# Side-chain changes in an antibody Fv designed against Lactobacillus thioredoxin

The starting design is an antibody Fv that sits across a strand and a neighbouring helix of thioredoxin from Lactobacillus. All structures and binding effects described here are computed, not measured.

Target sequence: MIKNSLNTIPDNAVLYFDNDWCAQCYGETNVVKDFTQIVGDVVPFYEINVNEKPELAQKFEVWSAPSIVLIKNGKKVDQFSKFLNFNQFKTLFNYYFSSLKSKEVKEHAR

Starting design: VH: QVQLQESGPGLVKPSETLSLTCTVSGFSISEATWHWVRQAPGKGLEWLGVIVGGEDKIYNTPFTSRLTISVDTSKNQFSLKLSSVTAADTAVYYCARVNEMALQHWGQGTLVTVSS VL: EIVLTQSPDFQSVTPKEKVTITCRASQSVDDFLHWYQQKPDQSPKLLIKHASTLQSGIPSRFSGSGSGTDFTLTINSLEAEDAATYYCQQRYTWPATFGQGTKLEIK

Modelled complex:
């Protein structure tokens, strides 16, 4: 499930930034929705509109949309300022969060 | 502007520990992903390991028992230790910063020679 | 792990000519393939990320193409300063791997 409200910086998260004038954001929003339905709630996903929340865009140094910001251990660890298709999104997610998937699976398997 | 500089001893004896530090300016090391890469003389680039957000570490398989990557946020530095070195560990060592999963910024590199 | 095989290993080239360097991956890496230039006694420099995105400050004579397993770096009109070793790198999966390098020399 994609969250629309970011009040504190989570320990782990994916922040998806869009804006009102973003042609590629229609495609990216669909990719993010499809991906979150497959991975479940391994980490929270946030959709942030730059026009509505310019202070968050400034905080994370987001200058264009679509942009993906990756939070790990409460800190930004990478960002992408381009459209990502489903396989590209899956690759970056596994790159940064695969250890959490293994840890969560083991704990739930009890 | 992000700048990285490797430092440490240029000569290490066999069986001892190679220890290097990467000093970062223009960016906080706790807010990025950092790699160590090395290059033996006349050879190609070899990935050693990564530290993500100052905490999570992944080491290349041949080095998992000998390699340690650590962070000192107060000095904006991260470090590499490689234990039990041999002549095969003689190389130029680079630190690098990730942007969009590419190694965008590189240090100048420092040569470490392993010799008796 | 994913093996990247570059071709050729070495090429002696004439200024102003077009040069093509290839990188073949042992399995698909999508477009998670980057190109670096390394001049003698210098650190590597990112030229192209994600197969085709030319980095700021890199001359427009450089271009990249490909997706999946077959990738190409092209230098459209070679300059003397382009004499270097070129590396591809994949970041599709762990471990991150580099190609063996392609050394270009000027005739």
């Amino acid at each position: 499930m994609i969250k629309n409200s970011l009040n504190t910086i989570p320990d782990n998260a994916v922040l998806y930034f869009d804006n009102d004038w973003c042609a590629q954001c229609y495609g990216e929003t669909n990719v993010v929705k499809d991906f979150t339905q497959i991975v479940g709630d391994v980490v929270p996903f946030y959709e942030i509109n730059v026009n509505e929340k310019p202070e968050l865009a400034q905080k994370f140094e987001v200058w264009s949309a679509p942009s993906i910001v990756l939070i790990k251990n409460g800190k930004k660890v990478d960002q992408f300022s381009k459209f990502l298709n489903f396989n590209q999104f899956k690759t970056l997610f596994n790159y940064y969060f695969s250890s959490l998937k293994s840890k969560e699976v083991k704990e739930h398997a009890r | 502007q992000v700048q990285l500089q490797e430092s440490g001893p240029g000569l290490v004896k066999p069986s001892e520990t190679l220890s290097l530090t990467c000093t970062v300016s223009g960016f906080s090391i706790s807010e990025a992903t950092w790699h160590w890469v090395r290059q033996a003389p006349g050879k190609g680039l070899e990935w050693l390991g990564v530290i993500v957000g100052g905490e999570d570490k992944i080491y290349n398989t041949p080095f998992t028992s000998r390699l340690t990557i650590s962070v000192d946020t107060s000095k904006n530095q991260f470090s590499l230790k490689l234990s039990s070195v041999t002549a095969a560990d003689t190389a130029v060592y680079y630190c690098a910063r990730v942007n969009e999963m590419a190694l965008q910024h590189w240090g100048q590199g420092t040569l470490v020679t392993v010799s008796s | 792990e994913i093996v990247l095989t570059q071709s050729p290993d070495f090429q002696s080239v004439t200024p102003k000519e077009k040069v093509t360097i290839t990188c073949r991956a042992s399995q698909s890496v999508d477009d998670f393939l980057h190109w670096y230039q390394q001049k003698p006694d210098q650190s590597p420099k990112l030229l192209i990320k994600h197969a085709s995105t030319l980095q700021s400050g890199i001359p427009s004579r450089f271009s990249g193409s490909g997706s999946g397993t077959d990738f190409t770096l092209t230098i459209n009109s070679l300059e003397a300063e382009d004499a270097a070793t070129y590396y591809c790198q994949q970041r599709y999966t762990w471990p991150a791997t580099f190609g063996q390098g392609t050394k270009l020399e000027i005739k």

Binder residues carry H: for the heavy chain or L: for the light chain, and target residues have no prefix. Numbering is sequential along each chain.

In the middle of the interface, CDR-H3 lies along the target from Asp78 to Ser81 and reaches the helix at Leu92 and Tyr95. CDR-H1 and CDR-H2 face the lysine-rich stretch from Lys72 to Val77, while the light chain meets Phe80, Lys82, Gln88, Thr91 and Tyr95. Each candidate is built on and compared with the template, meaning the best design so far.

## H:Met101→Tyr

H:Met101 in CDR-H3 rests against Phe80, Leu92 and Tyr95, and its backbone hydrogen-bonds to Asp78. How does tyrosine fare here?

The candidate is a poorer predicted binder, and the model cannot place it reliably. A flexible methionine probably fits among these hydrophobic residues more easily than a rigid ring with a polar tip.

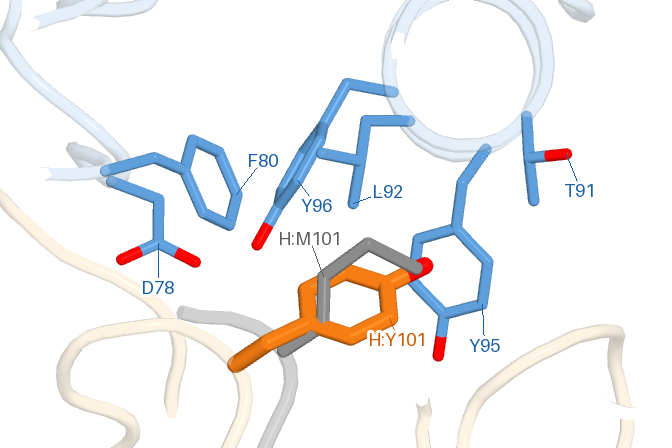
H:Met101→Tyr, with the old side chain in gray, the new one in orange, and target residues including Phe80, Leu92 and Tyr95 in blue. Here and below, any dashes link polar atoms that lie close in one sampled model; the text counts only contacts that most of the models share.

## H:Asp56→Lys

H:Asp56 in CDR-H2 lies against Lys72 and forms a salt bridge with it. What happens when lysine reverses its charge?

The change is predicted to be harmful. No dependable pose emerges, but the likely cause is that attraction to Lys72 becomes repulsion.

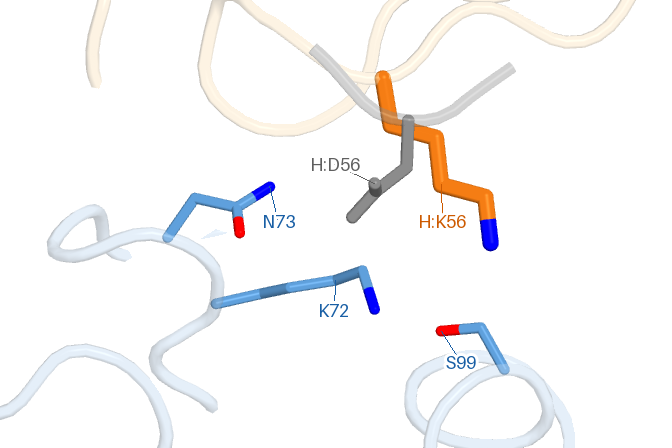
H:Asp56→Lys with target Lys72 and Asn73.

## H:Glu100→Met

H:Glu100 in CDR-H3 touches Phe80 and hydrogen-bonds to the Ser81 backbone, while its own backbone bonds to Asp78. Can methionine take its place?

This candidate comes out behind in the prediction, with an uncertain placement. Methionine has similar reach, but presumably cannot replace the carboxylate's hydrogen bond.

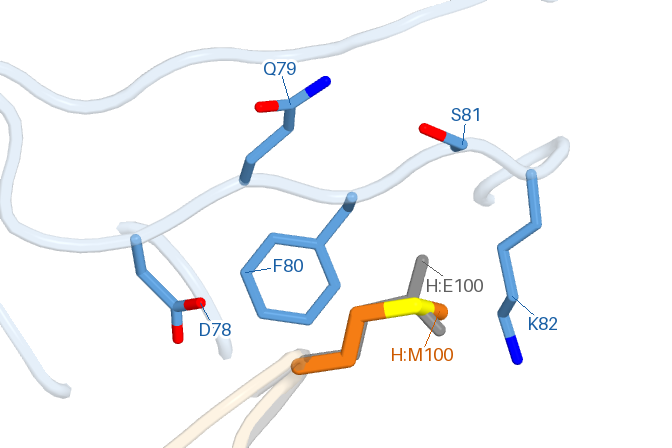
H:Glu100→Met with target Asp78, Phe80 and Ser81.

## H:Ala32→Asp

H:Ala32 in CDR-H1 only grazes Lys76 and Val77. What does aspartate do here?

The candidate is more likely to bind, by the model, and becomes the template. H:Asp32 forms a salt bridge with Lys76, and their backbones hydrogen-bond. The pose shifts, costing H:Thr33 its bond to the Val77 backbone and bringing the positive H:Arg97 close to Lys76. The new pairing apparently outweighs both drawbacks.

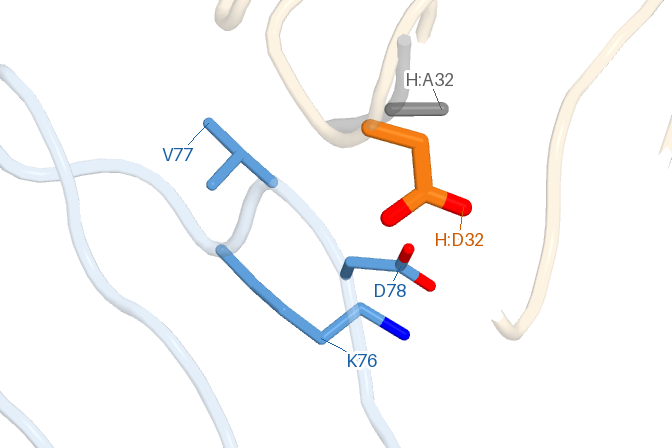
H:Ala32→Asp with target Lys76, Val77 and Asp78.

## L:Trp94→Gln

L:Trp94 in CDR-L3 leans on Tyr95 in the target helix. With H:Asp32 now in place, how does glutamine compare?

It gives a far poorer predicted binder with no settled pose. Glutamine probably lacks the broad, flat surface that tryptophan offers Tyr95.

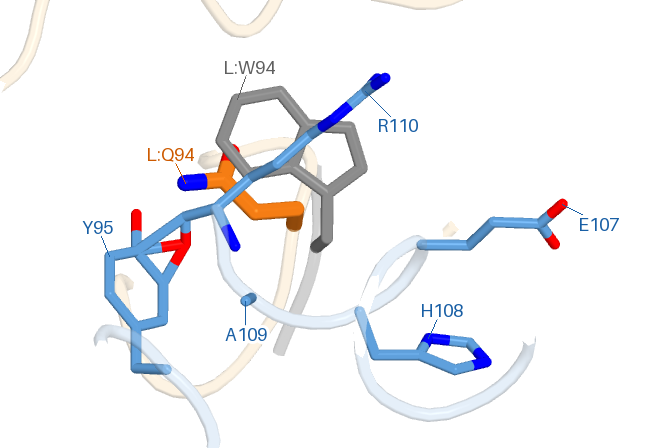
L:Trp94→Gln laid onto the template's pose, with target Tyr95 and Glu107 to Arg110.

## H:Glu100→Ser

H:Glu100 still contacts Asp78, Phe80 and the Ser81 backbone. What if it is shortened to serine?

The change is predicted to be harmless, ranking about level, and the template keeps glutamate. Serine retains the Asp78 and Phe80 contacts and hydrogen-bonds to the backbone of Gln79 instead of Ser81. Elsewhere, L:Asp30 gains a hydrogen bond to Gln88. This suggests that bonding to the target backbone matters more here than charge or length.

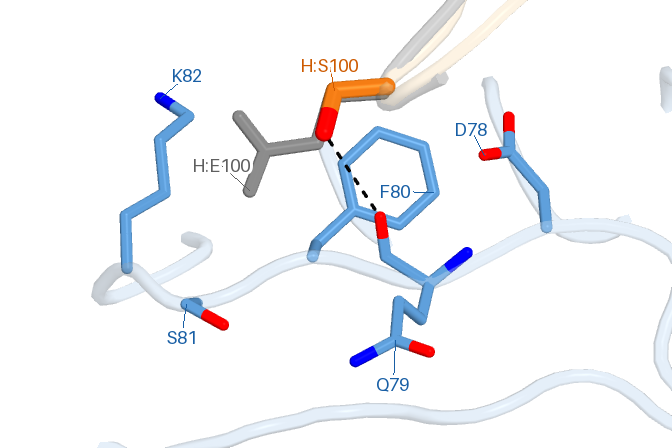
H:Glu100→Ser with target Asp78, Gln79, Phe80 and Ser81.

## H:Glu100→Val

Can valine stand in for the same glutamate, beside Phe80 and the Ser81 backbone?

By the model, this candidate is much less likely to bind, and its contacts are unresolved. Valine's side chain cannot hydrogen-bond, and its branching may also crowd the strand.

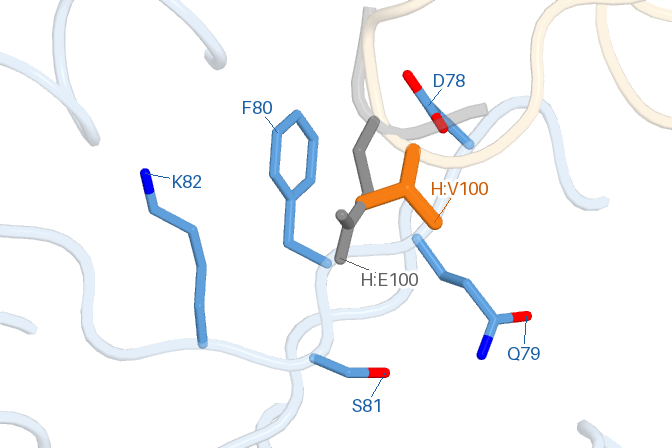
H:Glu100→Val laid onto the template's pose, with target Asp78 to Lys82.

## H:Glu100→Ala

What about alanine in place of H:Glu100, where CDR-H3 meets Asp78, Phe80 and Ser81?

It comes out far behind in the prediction and finds no reliable pose. Alanine is essentially serine without the hydroxyl, so the comparison points to that polar group, more than small size, as the reason serine is tolerated.

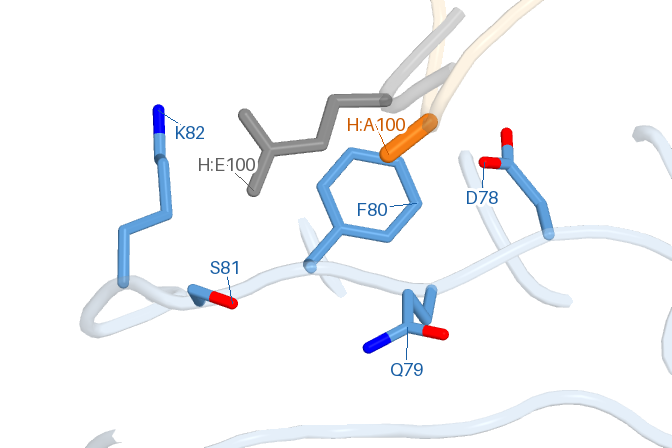
H:Glu100→Ala laid onto the template's pose, with target Asp78 to Lys82.

## H:Gly53→Asp

H:Gly53 in CDR-H2 makes glancing contact with Lys75 and Val77. How does an aspartate fare at this spot?

The change is predicted to be very harmful, leaving the complex poorly defined. Despite the nearby lysine, there may be no room for a side chain, or the loop may need a backbone shape that favors glycine.

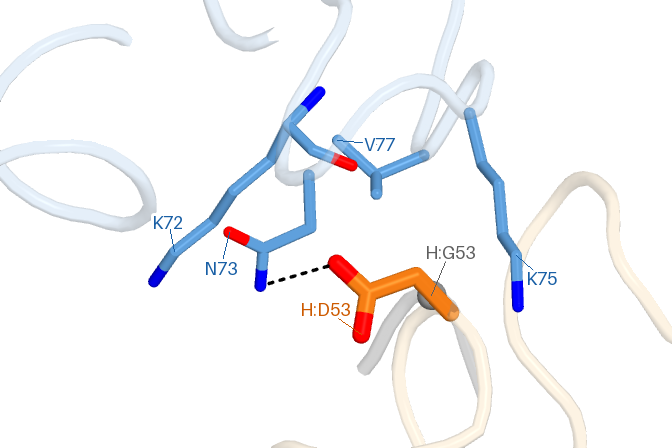
H:Gly53→Asp with target Lys72, Asn73, Lys75 and Val77.

## H:Met101→Tyr alongside H:Asp32

In the current template, H:Met101 touches Tyr96 as well as Phe80, Leu92 and Tyr95, and still bonds to Asp78. What does tyrosine do in this setting?

The result is a much poorer predicted binder, again without a trustworthy pose. Losses on both templates suggest that this hydrophobic patch has little room for the larger ring.

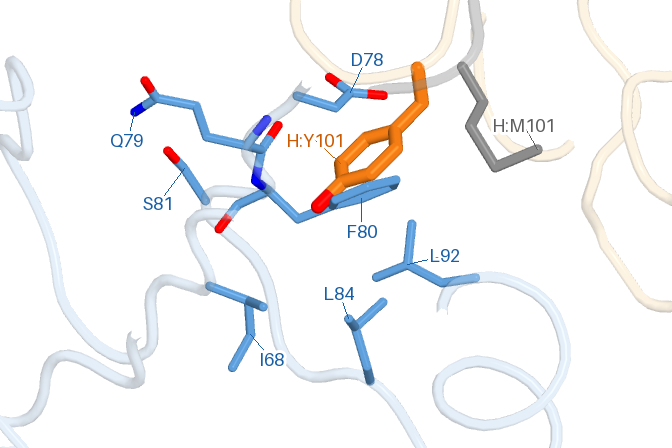
H:Met101→Tyr laid onto the template's pose, with target Asp78, Phe80 and Leu92.

## L:Trp94→Met

Can methionine take over the contact that L:Trp94 makes with Tyr95?

The candidate falls far behind in the prediction, and its position on the target is unclear. Since a polar and a nonpolar replacement both do badly, the size and shape of the aromatic ring probably count for more than hydrophobicity alone.

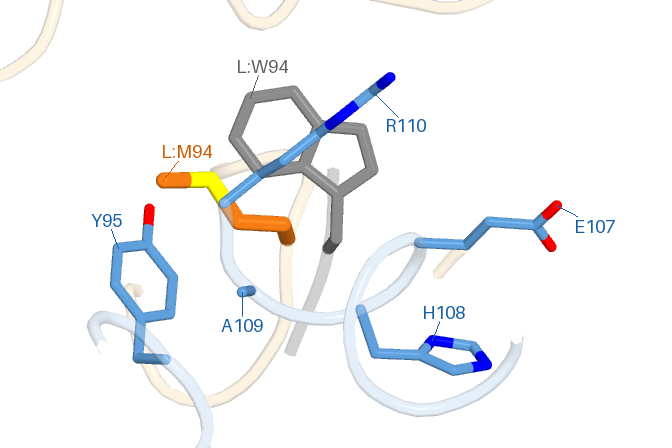
L:Trp94→Met laid onto the template's pose, with target Tyr95 and Glu107 to Arg110.

## H:Glu55→Leu

H:Glu55 in CDR-H2 rests against Asn73 in a target loop. What follows when it becomes leucine?

Binding is far less likely, by the model, and no firm pose is found. The Asn73 contact alone hardly explains so large an effect, though an acid may suit the surroundings of Lys72 and Lys75 better than a nonpolar group.

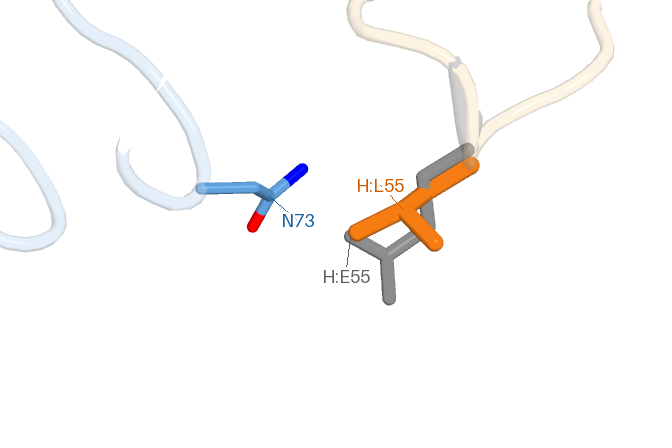
H:Glu55→Leu laid onto the template's pose, with target Asn73.

## L:Asp30→His

L:Asp30 in CDR-L1 just brushes Asn87 and Gln88 on the helix. Does histidine make a difference?

It is predicted to be very harmful, with no dependable placement. Such light contacts do not explain the loss, which might reflect added bulk or the missing negative charge.

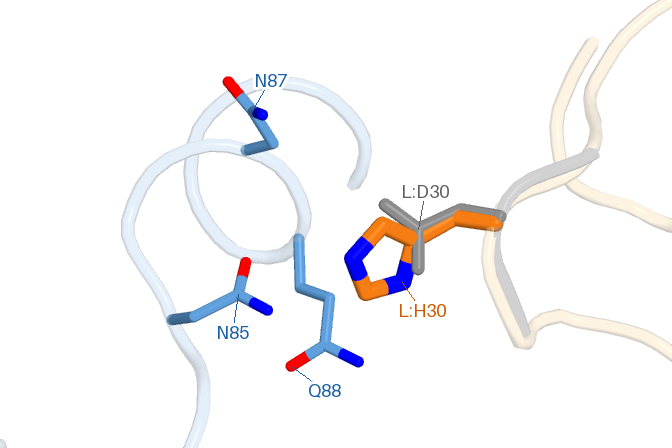
L:Asp30→His laid onto the template's pose, with target Asn85, Asn87 and Gln88.

## L:Tyr92→Arg

L:Tyr92 in CDR-L3 sits against Thr91 on the same helix. How does arginine compare?

This candidate is a far poorer predicted binder whose pose stays uncertain. A flexible, charged chain probably covers Thr91 less well than the ring does.

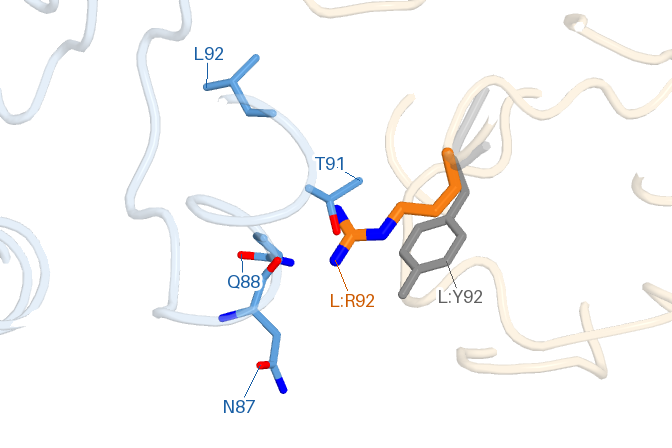
L:Tyr92→Arg laid onto the template's pose, with target Asn87, Gln88, Thr91 and Leu92.

## H:Ile58→Glu

H:Ile58 in CDR-H2 has no persistent contact with the target. What does glutamate do there?

The candidate comes out far ahead in the prediction and becomes the template, carrying H:Asp32 with it. H:Glu58 makes no lasting contact either, but elsewhere H:Glu31 now meets Lys75, H:Thr33 recovers its bond to the Val77 backbone, and H:Asp56 settles against Lys72 again. The benefit seems indirect, perhaps from extra negative charge facing a lysine-rich site or from better seating of the heavy-chain loops.

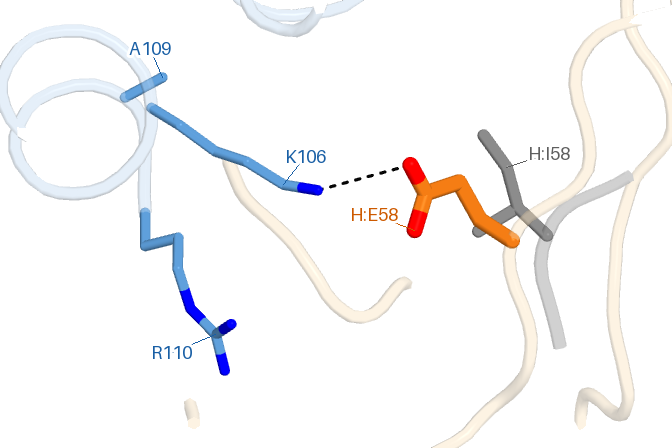
H:Ile58→Glu with target Lys106, Ala109 and Arg110.

## L:Arg91→Ser

L:Arg91 in CDR-L3 hydrogen-bonds to Tyr95. What happens when serine replaces it?

The change is predicted to be very helpful and joins the template. Serine loses the hydrogen bond and only skims Tyr95, so the contacts do not account for the gain. A bulky, charged arginine may cost more to accommodate than its bond returns.

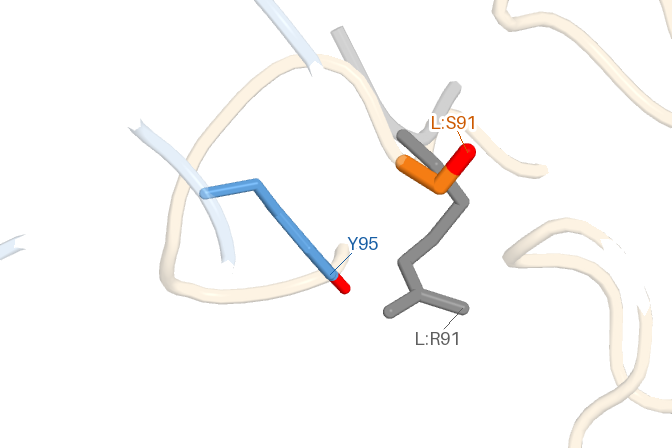
L:Arg91→Ser with target Tyr95.

## L:Phe32→Leu

L:Phe32 in CDR-L1 covers Gln88 and Thr91. Can leucine do the same job?

The candidate is less likely to bind, by the model, so phenylalanine stays. Leucine keeps the Thr91 contact but loses Gln88, while L:His50 gains a hydrogen bond to Lys82. That bond apparently does not make up for covering less of the helix.

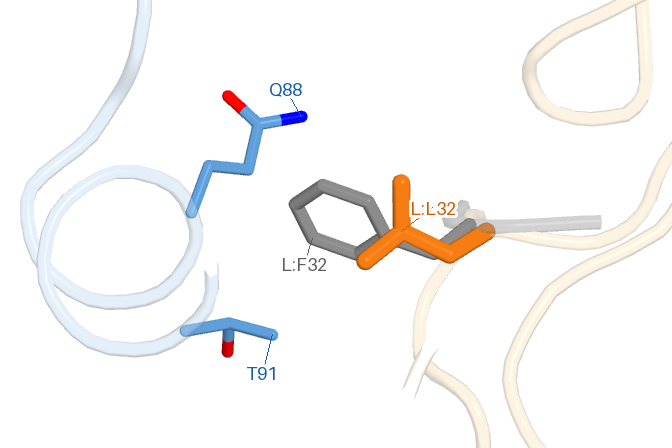
L:Phe32→Leu with target Gln88 and Thr91.

## H:Ala32→Asp, H:Ile58→Glu and L:Arg91→Ser together

The best design overall carries these three changes. It is a far better predicted binder than the start, and its interface is modelled with confidence.

Final design: VH: QVQLQESGPGLVKPSETLSLTCTVSGFSISEDTWHWVRQAPGKGLEWLGVIVGGEDKEYNTPFTSRLTISVDTSKNQFSLKLSSVTAADTAVYYCARVNEMALQHWGQGTLVTVSS VL: EIVLTQSPDFQSVTPKEKVTITCRASQSVDDFLHWYQQKPDQSPKLLIKHASTLQSGIPSRFSGSGSGTDFTLTINSLEAEDAATYYCQQSYTWPATFGQGTKLEIK

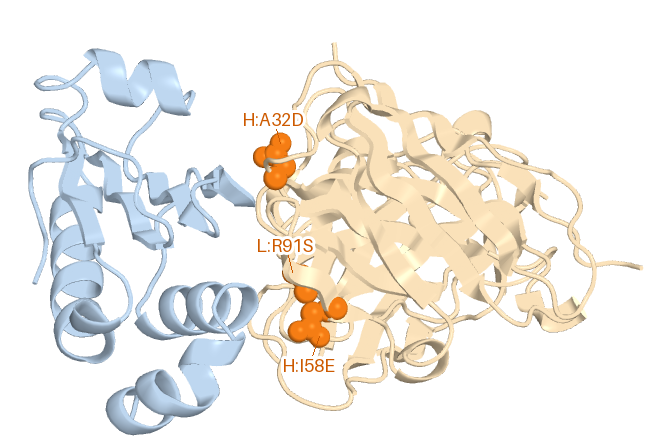
The whole final complex, with the target in pale blue, the binder in pale orange and the side chains that differ from the start as orange spheres.

## What does this target want from a binder?

At the centre, the predictions favor a flexible hydrophobic side chain, H:Met101, against Phe80, Leu92, Tyr95 and Tyr96. Next to it they favor a side chain that can hydrogen-bond to the target backbone, either H:Glu100 or H:Ser100. Along the helix they prefer aromatic rings, with L:Phe32 over Gln88 and Thr91, L:Tyr92 on Thr91 and L:Trp94 on Tyr95, together with the small L:Ser91.

Around the lysines, the predictions favor well-placed acids. H:Asp32 pairs with Lys76 and H:Asp56 with Lys72, while H:Glu55, H:Glu58 and L:Asp30 are preferred to the alternatives tried even without salt bridges. The modelled interface also relies on L:Asp31 pairing with Lys82 and on H:Thr33 and H:Val52 meeting Val77, though no candidate tests these positions.

The predictions argue against tyrosine in place of H:Met101, nonpolar replacements for H:Glu100, giving up the light-chain aromatics and setting a positive charge opposite Lys72. Nor do they favor acid everywhere, since H:Gly53 is better left as glycine even with Lys75 close by.